# Nanobody variants against an HTH arsR-type domain-containing protein

The binder covers a mixed surface on its target, an HTH arsR-type domain-containing protein: two helical segments bearing charged side chains, a neighboring strand, and loops that offer nonpolar patches. All complexes described here are computer models, and the binding outcomes are predictions drawn from them, not measurements.

Target sequence: MQAMNSEELLAFLAAVGHAQRIRIITELATGPLYVSELARRLGVSRPLLYMHLERLEKAGLVIGRLELSDDGKALKYFELAPFDVQLNVDTILAAARLDGADAPPDGTGEAGKHSPKGTPQ

Starting nanobody: EVQLVESGGGLVQPGGSLRLSCAASGFTISNALSIGWVRRAPGKGEELVARIFPSSGSTSYADSVKGRFTISADISKNTAYLQMNSLRVEDTAVYYCAKGGVVVSVTNIYYGYWGQGTLVTVSS

Predicted starting complex, target first:
């Protein structure tokens, strides 16, 4: 059975649990958009838009792509991932069960004790 | 641009070992939700064999490889690894490194970022 564990479920819920990120999903439902056009449609600054896009991307709901324009400038655009997530008691129980099966055997958590500073490139 | 480049595949006898590498660029592994190894064998669907969650250090494995395969990451090299021991003929597959995932249904996993894959052939 291929289901989300609690880290994945929490990332999904955090991603969709914001009005602006719901709006980003609806805008991308009609096709990929450049960051500049997304920012214009939402009426937000590009730094704020990137914060929202990073939350969506971490959960796997959007995919960032880079395109070189004819003059060599890098243009970033996003497209919507084809997700269909059911959320119910069984989803939550499945995630908890996977946590038990995934428990680390020897405590190797130093590699992931906190996120390093930096944005995805 | 997020890129994942796999290497280390090849031909190996049953009982042997291989170590696969996944060089990441365009993101840091320590910031990813998860890094996974997915294999695609001829005539079979995709199977998630291992994943690592860098923030917690947690790992998980498919029952078919548990005890034989080990996923790890070297943050300083921005590279994930799959150590494969006690290889069997049924481990023959193309192995892909993948970043993140969204479950499309209870039986499907979607990864938005994949490598090109590296072929592992286990044969006597």
């Amino acid at each position: 059975m291929q289901a989300m564990n609690s880290e994945e479920l929490l990332a999904f819920l955090a991603a969709v649990g914001h009005a602006q990120r719901i709006r980003i999903i609806t805008e991308l439902a009609t096709g990929p958009l450049y960051v500049s056009e997304l920012a214009r449609r939402l009426g937000v600054s590009r730094p704020l838009l990137y914060m929202h896009l990073e939350r969506l991307e971490k959960a796997g709901l959007v995919i960032g792509r880079l395109e070189l324009s004819d003059d060599g400038k890098a243009l970033k655009y996003f497209e919507l991932a084809p997700f269909d997530v059911q959320l119910n008691v069984d989803t939550i129980l499945a995630a908890a069960r996977l946590d038990g099966a995934d428990a680390p055997p020897d405590g190797t958590g130093e590699a992931g004790k906190h996120s390093p500073k930096g944005t995805p490139q | 641009e997020v890129q994942l480049v796999e290497s280390g595949g090849g031909l190996v006898q049953p009982g042997g070992s291989l170590r696969l590498s996944c060089a990441a660029s365009g993101f840091t592994i320590s910031n990813a939700l998860s890094i996974g190894w997915v294999r695609r064998a001829p005539g079979k669907g995709e199977e998630l064999v291992a994943r690592i969650f860098p923030s917690s250090g947690s790992t998980s494995y498919a029952d078919s490889v548990k005890g034989r395969f080990t996923i790890s990451a070297d943050i300083s090299k921005n590279t994930a690894y799959l150590q494969m021991n006690s290889l069997r003929v049924e481990d023959t597959a193309v192995y892909y490194c993948a970043k993140g995932g969204v479950v499309v249904s209870v039986t499907n996993i979607y990864y938005g970022y994949w490598g090109q894959g590296t072929l592992v052939t286990v044969s006597s």

Residues are numbered sequentially along each chain, not by an antibody scheme. Of the nanobody's three binding loops, CDR1 sets Leu33 against the target's helices. In CDR2, Arg51 forms a salt bridge with target Glu8, Ser55 and Ser56 hydrogen-bond to target Glu7, and Phe53 rests against both glutamates. CDR3 brings Tyr110 and Tyr113 to the area around target Ile63. All mutations are in the binder, and each variant is built from and compared with the best design so far, called the reference.

Variant 1. Predicted affinity for Pro54→Asp/Tyr110→Leu drops sharply. Pro54 has no consistent partner, whereas Tyr110 lies against target Ile63, Ala81 and Pro82. The variant cannot be placed reliably on the target, so its contacts are unknown. Leucine may cover this nonpolar patch less well than a broad ring, though the aspartate could also contribute.

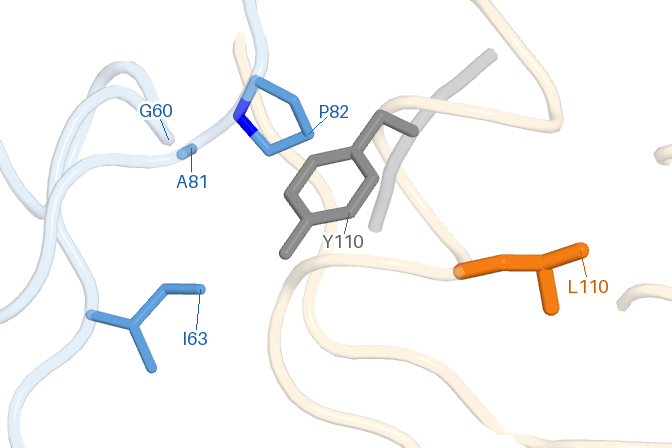
Tyr110→Leu overlaid on the reference pose, with the old side chain gray, the new one orange, and target Gly60, Ile63, Ala81 and Pro82 blue. The close-ups each come from a single predicted structure, whose polar contacts are dashed; only those that persist from model to model count as bonds in the text.

Variant 2. With Gly101→Trp/Tyr113→Gln in place, the binder is predicted to fall far short of the reference. Gly101 only grazes target Ala59, while Tyr113 leans on target Glu57 and Ile63 and hydrogen-bonds to Glu57 and the Gly64 backbone. No dependable complex emerges. Glutamine can hydrogen-bond but lacks the ring's packing surface, and tryptophan may not fit where glycine sits.

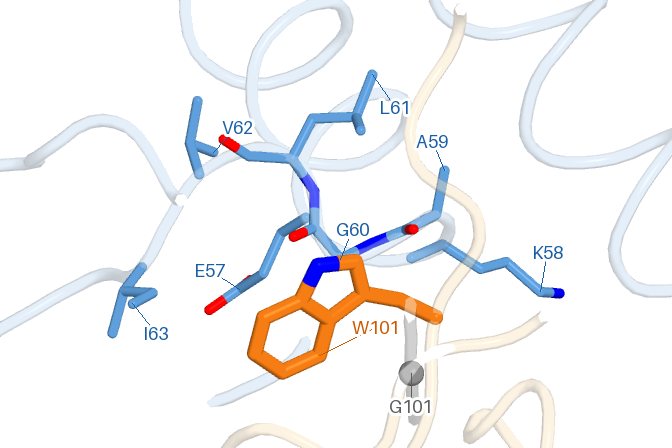
Gly101→Trp overlaid on the reference pose, beside target residues Glu57 through Ile63.

Variant 3. The affinity of Arg51→Ser/Ser55→Asp is estimated to be much lower than the reference's. The original residues engage target Glu8 and Glu7, respectively, and the variant's position is uncertain. Removing a positive charge and adding a negative one beside two glutamates plausibly turns attraction into repulsion.

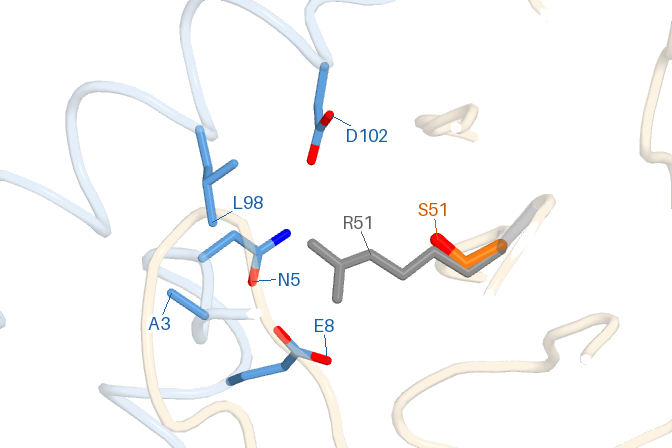
Arg51→Ser overlaid on the reference pose, near target Ala3, Asn5 and Glu8.

Variant 4. The modelled grip of Ser34→Ala/Arg51→His/Gly101→Phe loosens greatly. Ser34 and Gly101 make only glancing contacts, while Arg51 supplies the salt bridge to target Glu8. Histidine, shorter and mostly neutral, is unlikely to replace that bridge. With three mutations and no trustworthy placement, however, the cause stays open.

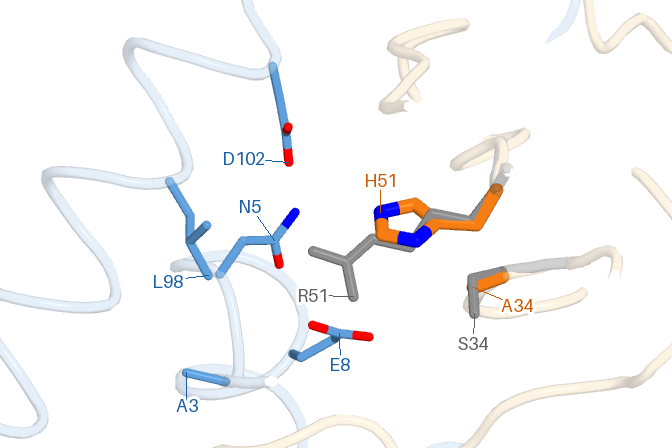
Arg51→His/Ser34→Ala overlaid on the reference pose, near target Asn5, Glu8 and Asp102.

Variant 5. For Ser34→Asn/Pro54→Arg/Ile109→Leu, the affinity prediction is essentially flat. Asn34 gains a hydrogen bond to target Glu8, but Arg54 approaches the like charge of target Lys58, and Leu109 loses isoleucine's contact with target Gln2. The binder shifts, giving Val103 a backbone hydrogen bond with target Asp84 and setting Val104 against target Pro82, while Phe53 and Ser55 let go of target Glu7. Gains and losses appear to cancel, and the starting design remains the reference.

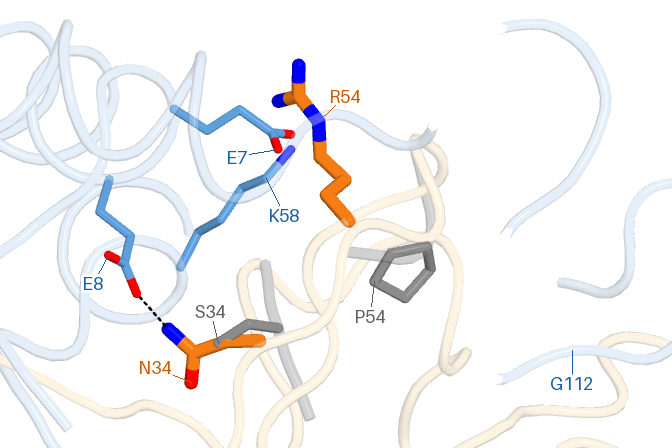
Pro54→Arg/Ser34→Asn with target Glu7, Glu8 and Lys58.

Variant 6. Predicted affinity for Asn31→Ala/Pro54→Ile goes down. Asn31 in CDR1 just brushes target Lys58, Pro54 in CDR2 has no regular contact, and the variant has no well-defined binding position. These contacts do not explain the decline.

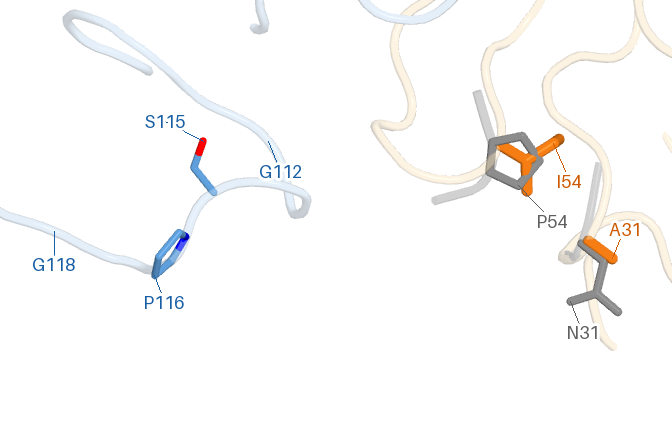
Asn31→Ala/Pro54→Ile with target Gly112, Ser115, Pro116 and Gly118.

Variant 7. Carrying Phe53→Tyr/Tyr110→Pro, the binder is expected to underperform the reference by a wide margin. Phe53 normally rests on target Asn5, Glu7 and Glu8, and Tyr110 covers the nonpolar patch; the new contacts cannot be assigned. The first mutation adds only a hydroxyl, whereas the second removes an aromatic ring and constrains the backbone. Proline is therefore the likelier cause, though it is not tested alone.

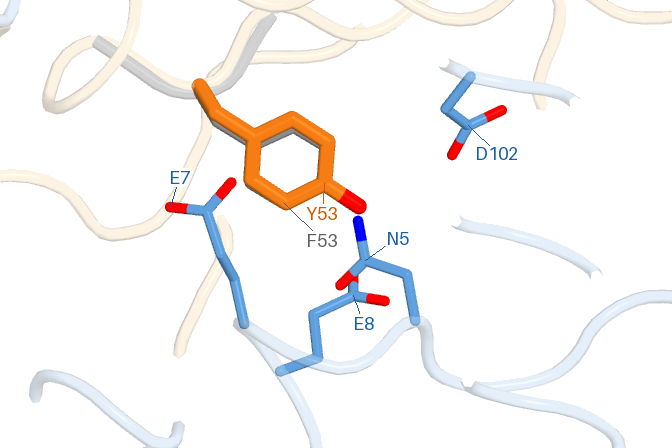
Phe53→Tyr overlaid on the reference pose, with target Asn5, Glu7 and Glu8.

Variant 8. The affinity of Gly26→Ser/Phe27→Trp/Val104→Gln is estimated to be higher than the reference's. Neither CDR1 position holds a steady contact before or after. In CDR3, Val104 merely skims target Asp84 and Val85, whereas Gln104 settles against target Pro82. The binder shifts, bringing framework Glu1 onto target Leu66 and breaking Ser55's hydrogen bond to target Glu7. The benefit may come from this reseating as much as from any one side chain. This variant becomes the reference.

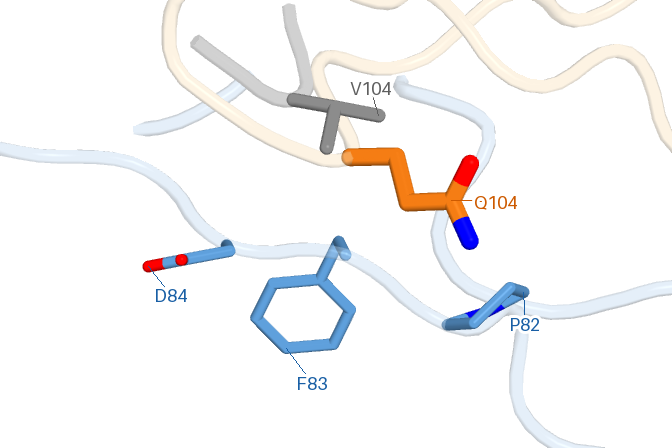
Val104→Gln with target Pro82, Phe83 and Asp84.

Variant 9. The computed hold of Val102→Asn/Tyr110→Leu weakens severely. In the reference, Val102 lightly touches target Ala59 and Leu61, and Tyr110 still covers target Ile63, Ala81 and Pro82. The model finds no convincing arrangement for the variant. A second large loss involving Leu110 suggests that the ring matters, although a polar asparagine beside nonpolar residues may also be costly.

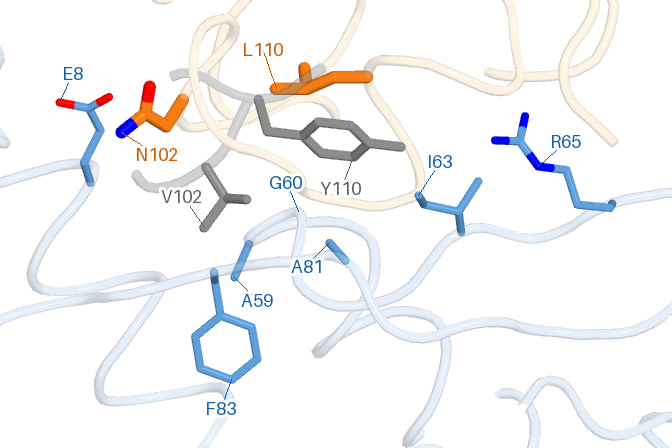
Val102→Asn/Tyr110→Leu overlaid on the reference pose, with target Ala59, Gly60, Ile63 and Ala81.

Variant 10. For Gln104→Val/Val106→Pro, the affinity prediction points upward. The restored Val104 keeps the contact with target Pro82, so that contact does not require glutamine. Binder position 106 trades packing against target Met1 for a backbone-to-backbone hydrogen bond with target Gln2. Proline has no amide hydrogen, so it must accept this bond through its carbonyl, and its rigidity may steady the loop. The binder shifts again, and Tyr110 leaves target Ile63. Both mutations carry forward into the new reference.

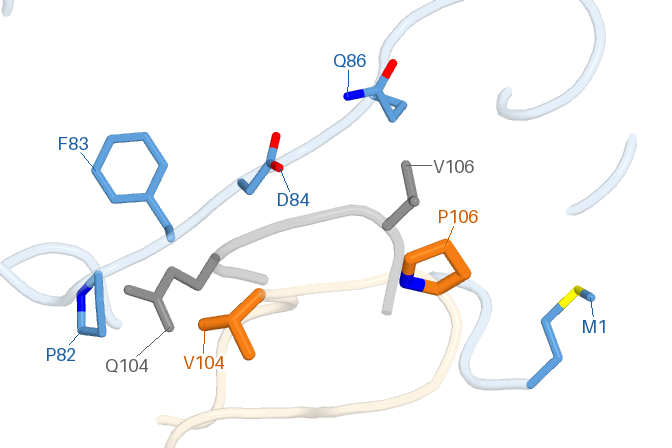
Gln104→Val/Val106→Pro with target Met1, Pro82, Phe83 and Asp84.

Variant 11. Predicted affinity for Leu33→Val/Gly101→Leu falls steeply. Leu33 spans both helices, touching target Glu7, Glu8, Ala11 and Lys58, while Gly101 barely reaches target Ala59. The variant's placement is unresolved. Valine may be too short for that span, and leucine at 101 may crowd the interface.

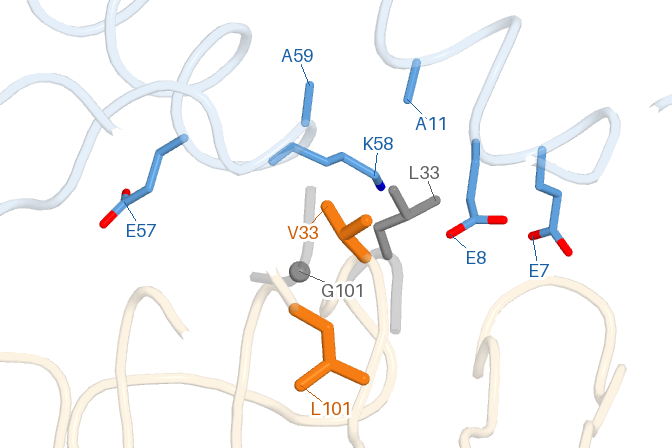
Leu33→Val/Gly101→Leu overlaid on the reference pose, with target Glu8, Ala11, Lys58 and Ala59.

Variant 12. With Ser58→Tyr/Gly101→Leu, the binder is predicted to trail far behind the reference. Ser58 in CDR2 hydrogen-bonds to target Asp102 in the reference, and no reliable model shows what replaces that bond. Every variant with a bulky residue in place of Gly101 has fared poorly, which suggests limited room beside target Ala59 or a need for glycine's flexibility. Each also carries other mutations, so this remains an inference.

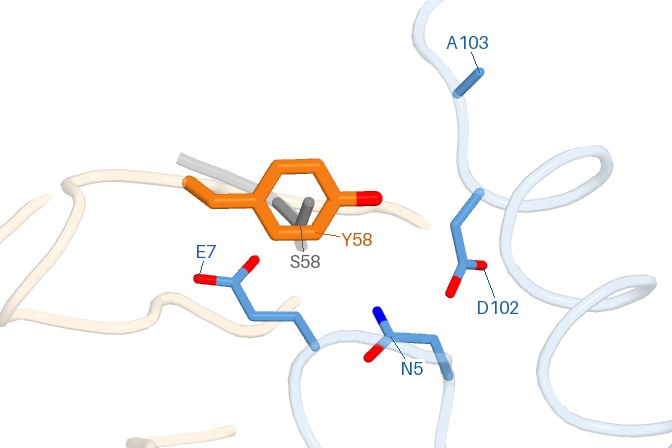
Ser58→Tyr with target Asn5, Glu7, Asp102 and Ala103.

Variant 13. The estimated affinity of Val102→Phe/Pro106→Ile is far below the reference's. By now Val102 nestles against target Gly60, Leu61 and Phe83, and Pro106 bonds to the backbone of target Gln2. The variant does not settle into a credible complex. Phenylalanine may overfill the valine's niche, and isoleucine may relax a useful loop shape.

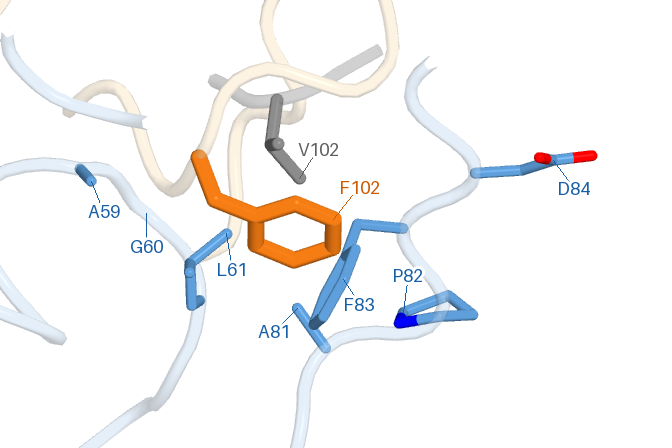
Val102→Phe overlaid on the reference pose, with target Gly60, Leu61 and Phe83.

Variant 14. The modelled grip of Trp27→Phe/Val103→Phe tightens. Binder position 27, restored to phenylalanine, still has no steady partner. Phe103 keeps valine's contact with target Met4 and its backbone hydrogen bond with target Asp84, and also reaches target Gln2 and Ala3. Binder Arg51 and Ser60 both gain hydrogen bonds to that glutamine. The larger ring plausibly helps hold the target's N-terminus against the nanobody, though an indirect effect from position 27 is not excluded. This variant becomes the reference.

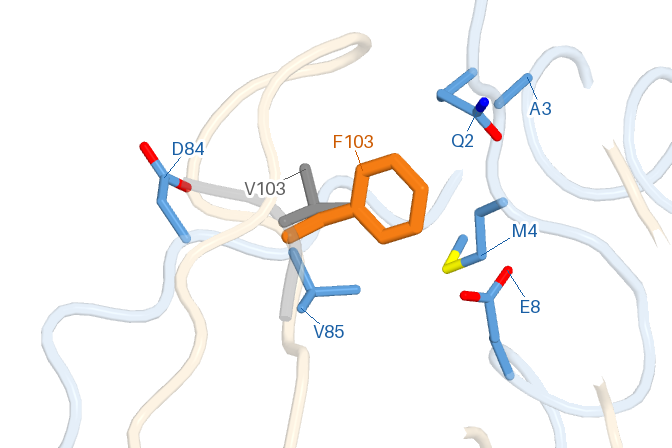
Val103→Phe with target Gln2, Ala3, Met4 and Asp84.

Variant 15. For Arg51→Lys/Lys99→Asn/Gly112→Ser, the affinity prediction is sharply down. Arg51 engages both Gln2 and Glu8 of the target, Lys99 has no lasting contact, and the backbone of binder Gly112 hydrogen-bonds to target Arg65. The variant's geometry is too uncertain to read. Lysine keeps the charge at 51 but lacks arginine's flat array of hydrogen-bond donors, so it may not serve both partners. The other two mutations could also reshape CDR3.

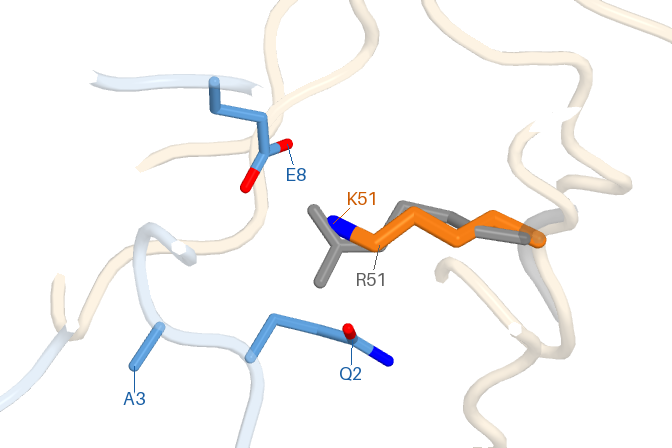
Arg51→Lys overlaid on the reference pose, with target Gln2, Ala3 and Glu8.

The best design overall is variant 14, which has a confidently modelled interface and is predicted to bind far better than the start. Because positions 27 and 104 return to their starting residues, its net mutations are Gly26→Ser/Val103→Phe/Val106→Pro.

Final nanobody: EVQLVESGGGLVQPGGSLRLSCAASSFTISNALSIGWVRRAPGKGEELVARIFPSSGSTSYADSVKGRFTISADISKNTAYLQMNSLRVEDTAVYYCAKGGVFVSPTNIYYGYWGQGTLVTVSS

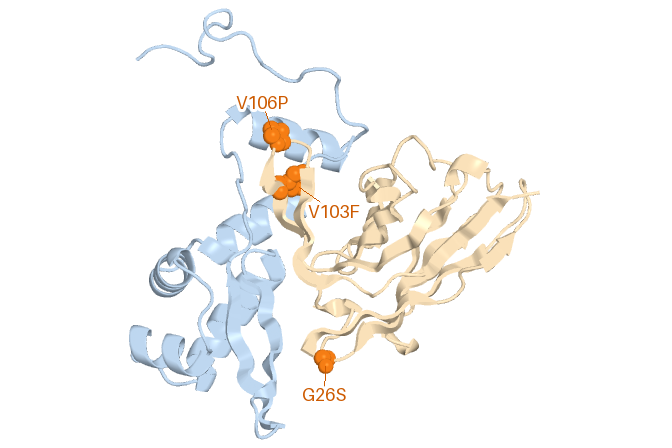
The whole final complex, with the target pale blue, the binder pale orange, and the side chains that differ from the start as orange spheres.

Against this target's helices, the predictions favor a binder with Arg51 to pair with target Glu8, a small hydrogen-bonding Ser56 beside target Glu7, and Leu33 and Phe53 for packing. In CDR3, they favor tyrosines at 110 and 113, the first covering target Ala81 and Pro82 and the second combining packing with hydrogen bonds around target Glu57 and Ile63. They also favor a compact nonpolar residue at 102, with an aromatic ring at 103 and proline at 106 to meet the target's N-terminus, while 104 accepts valine or glutamine. Because mutations always come in combination, the cautions are inferences too: avoid bulk at binder position 101, added negative charge facing the target's glutamates, shortening Leu33, and replacing Arg51, Tyr110 or Tyr113.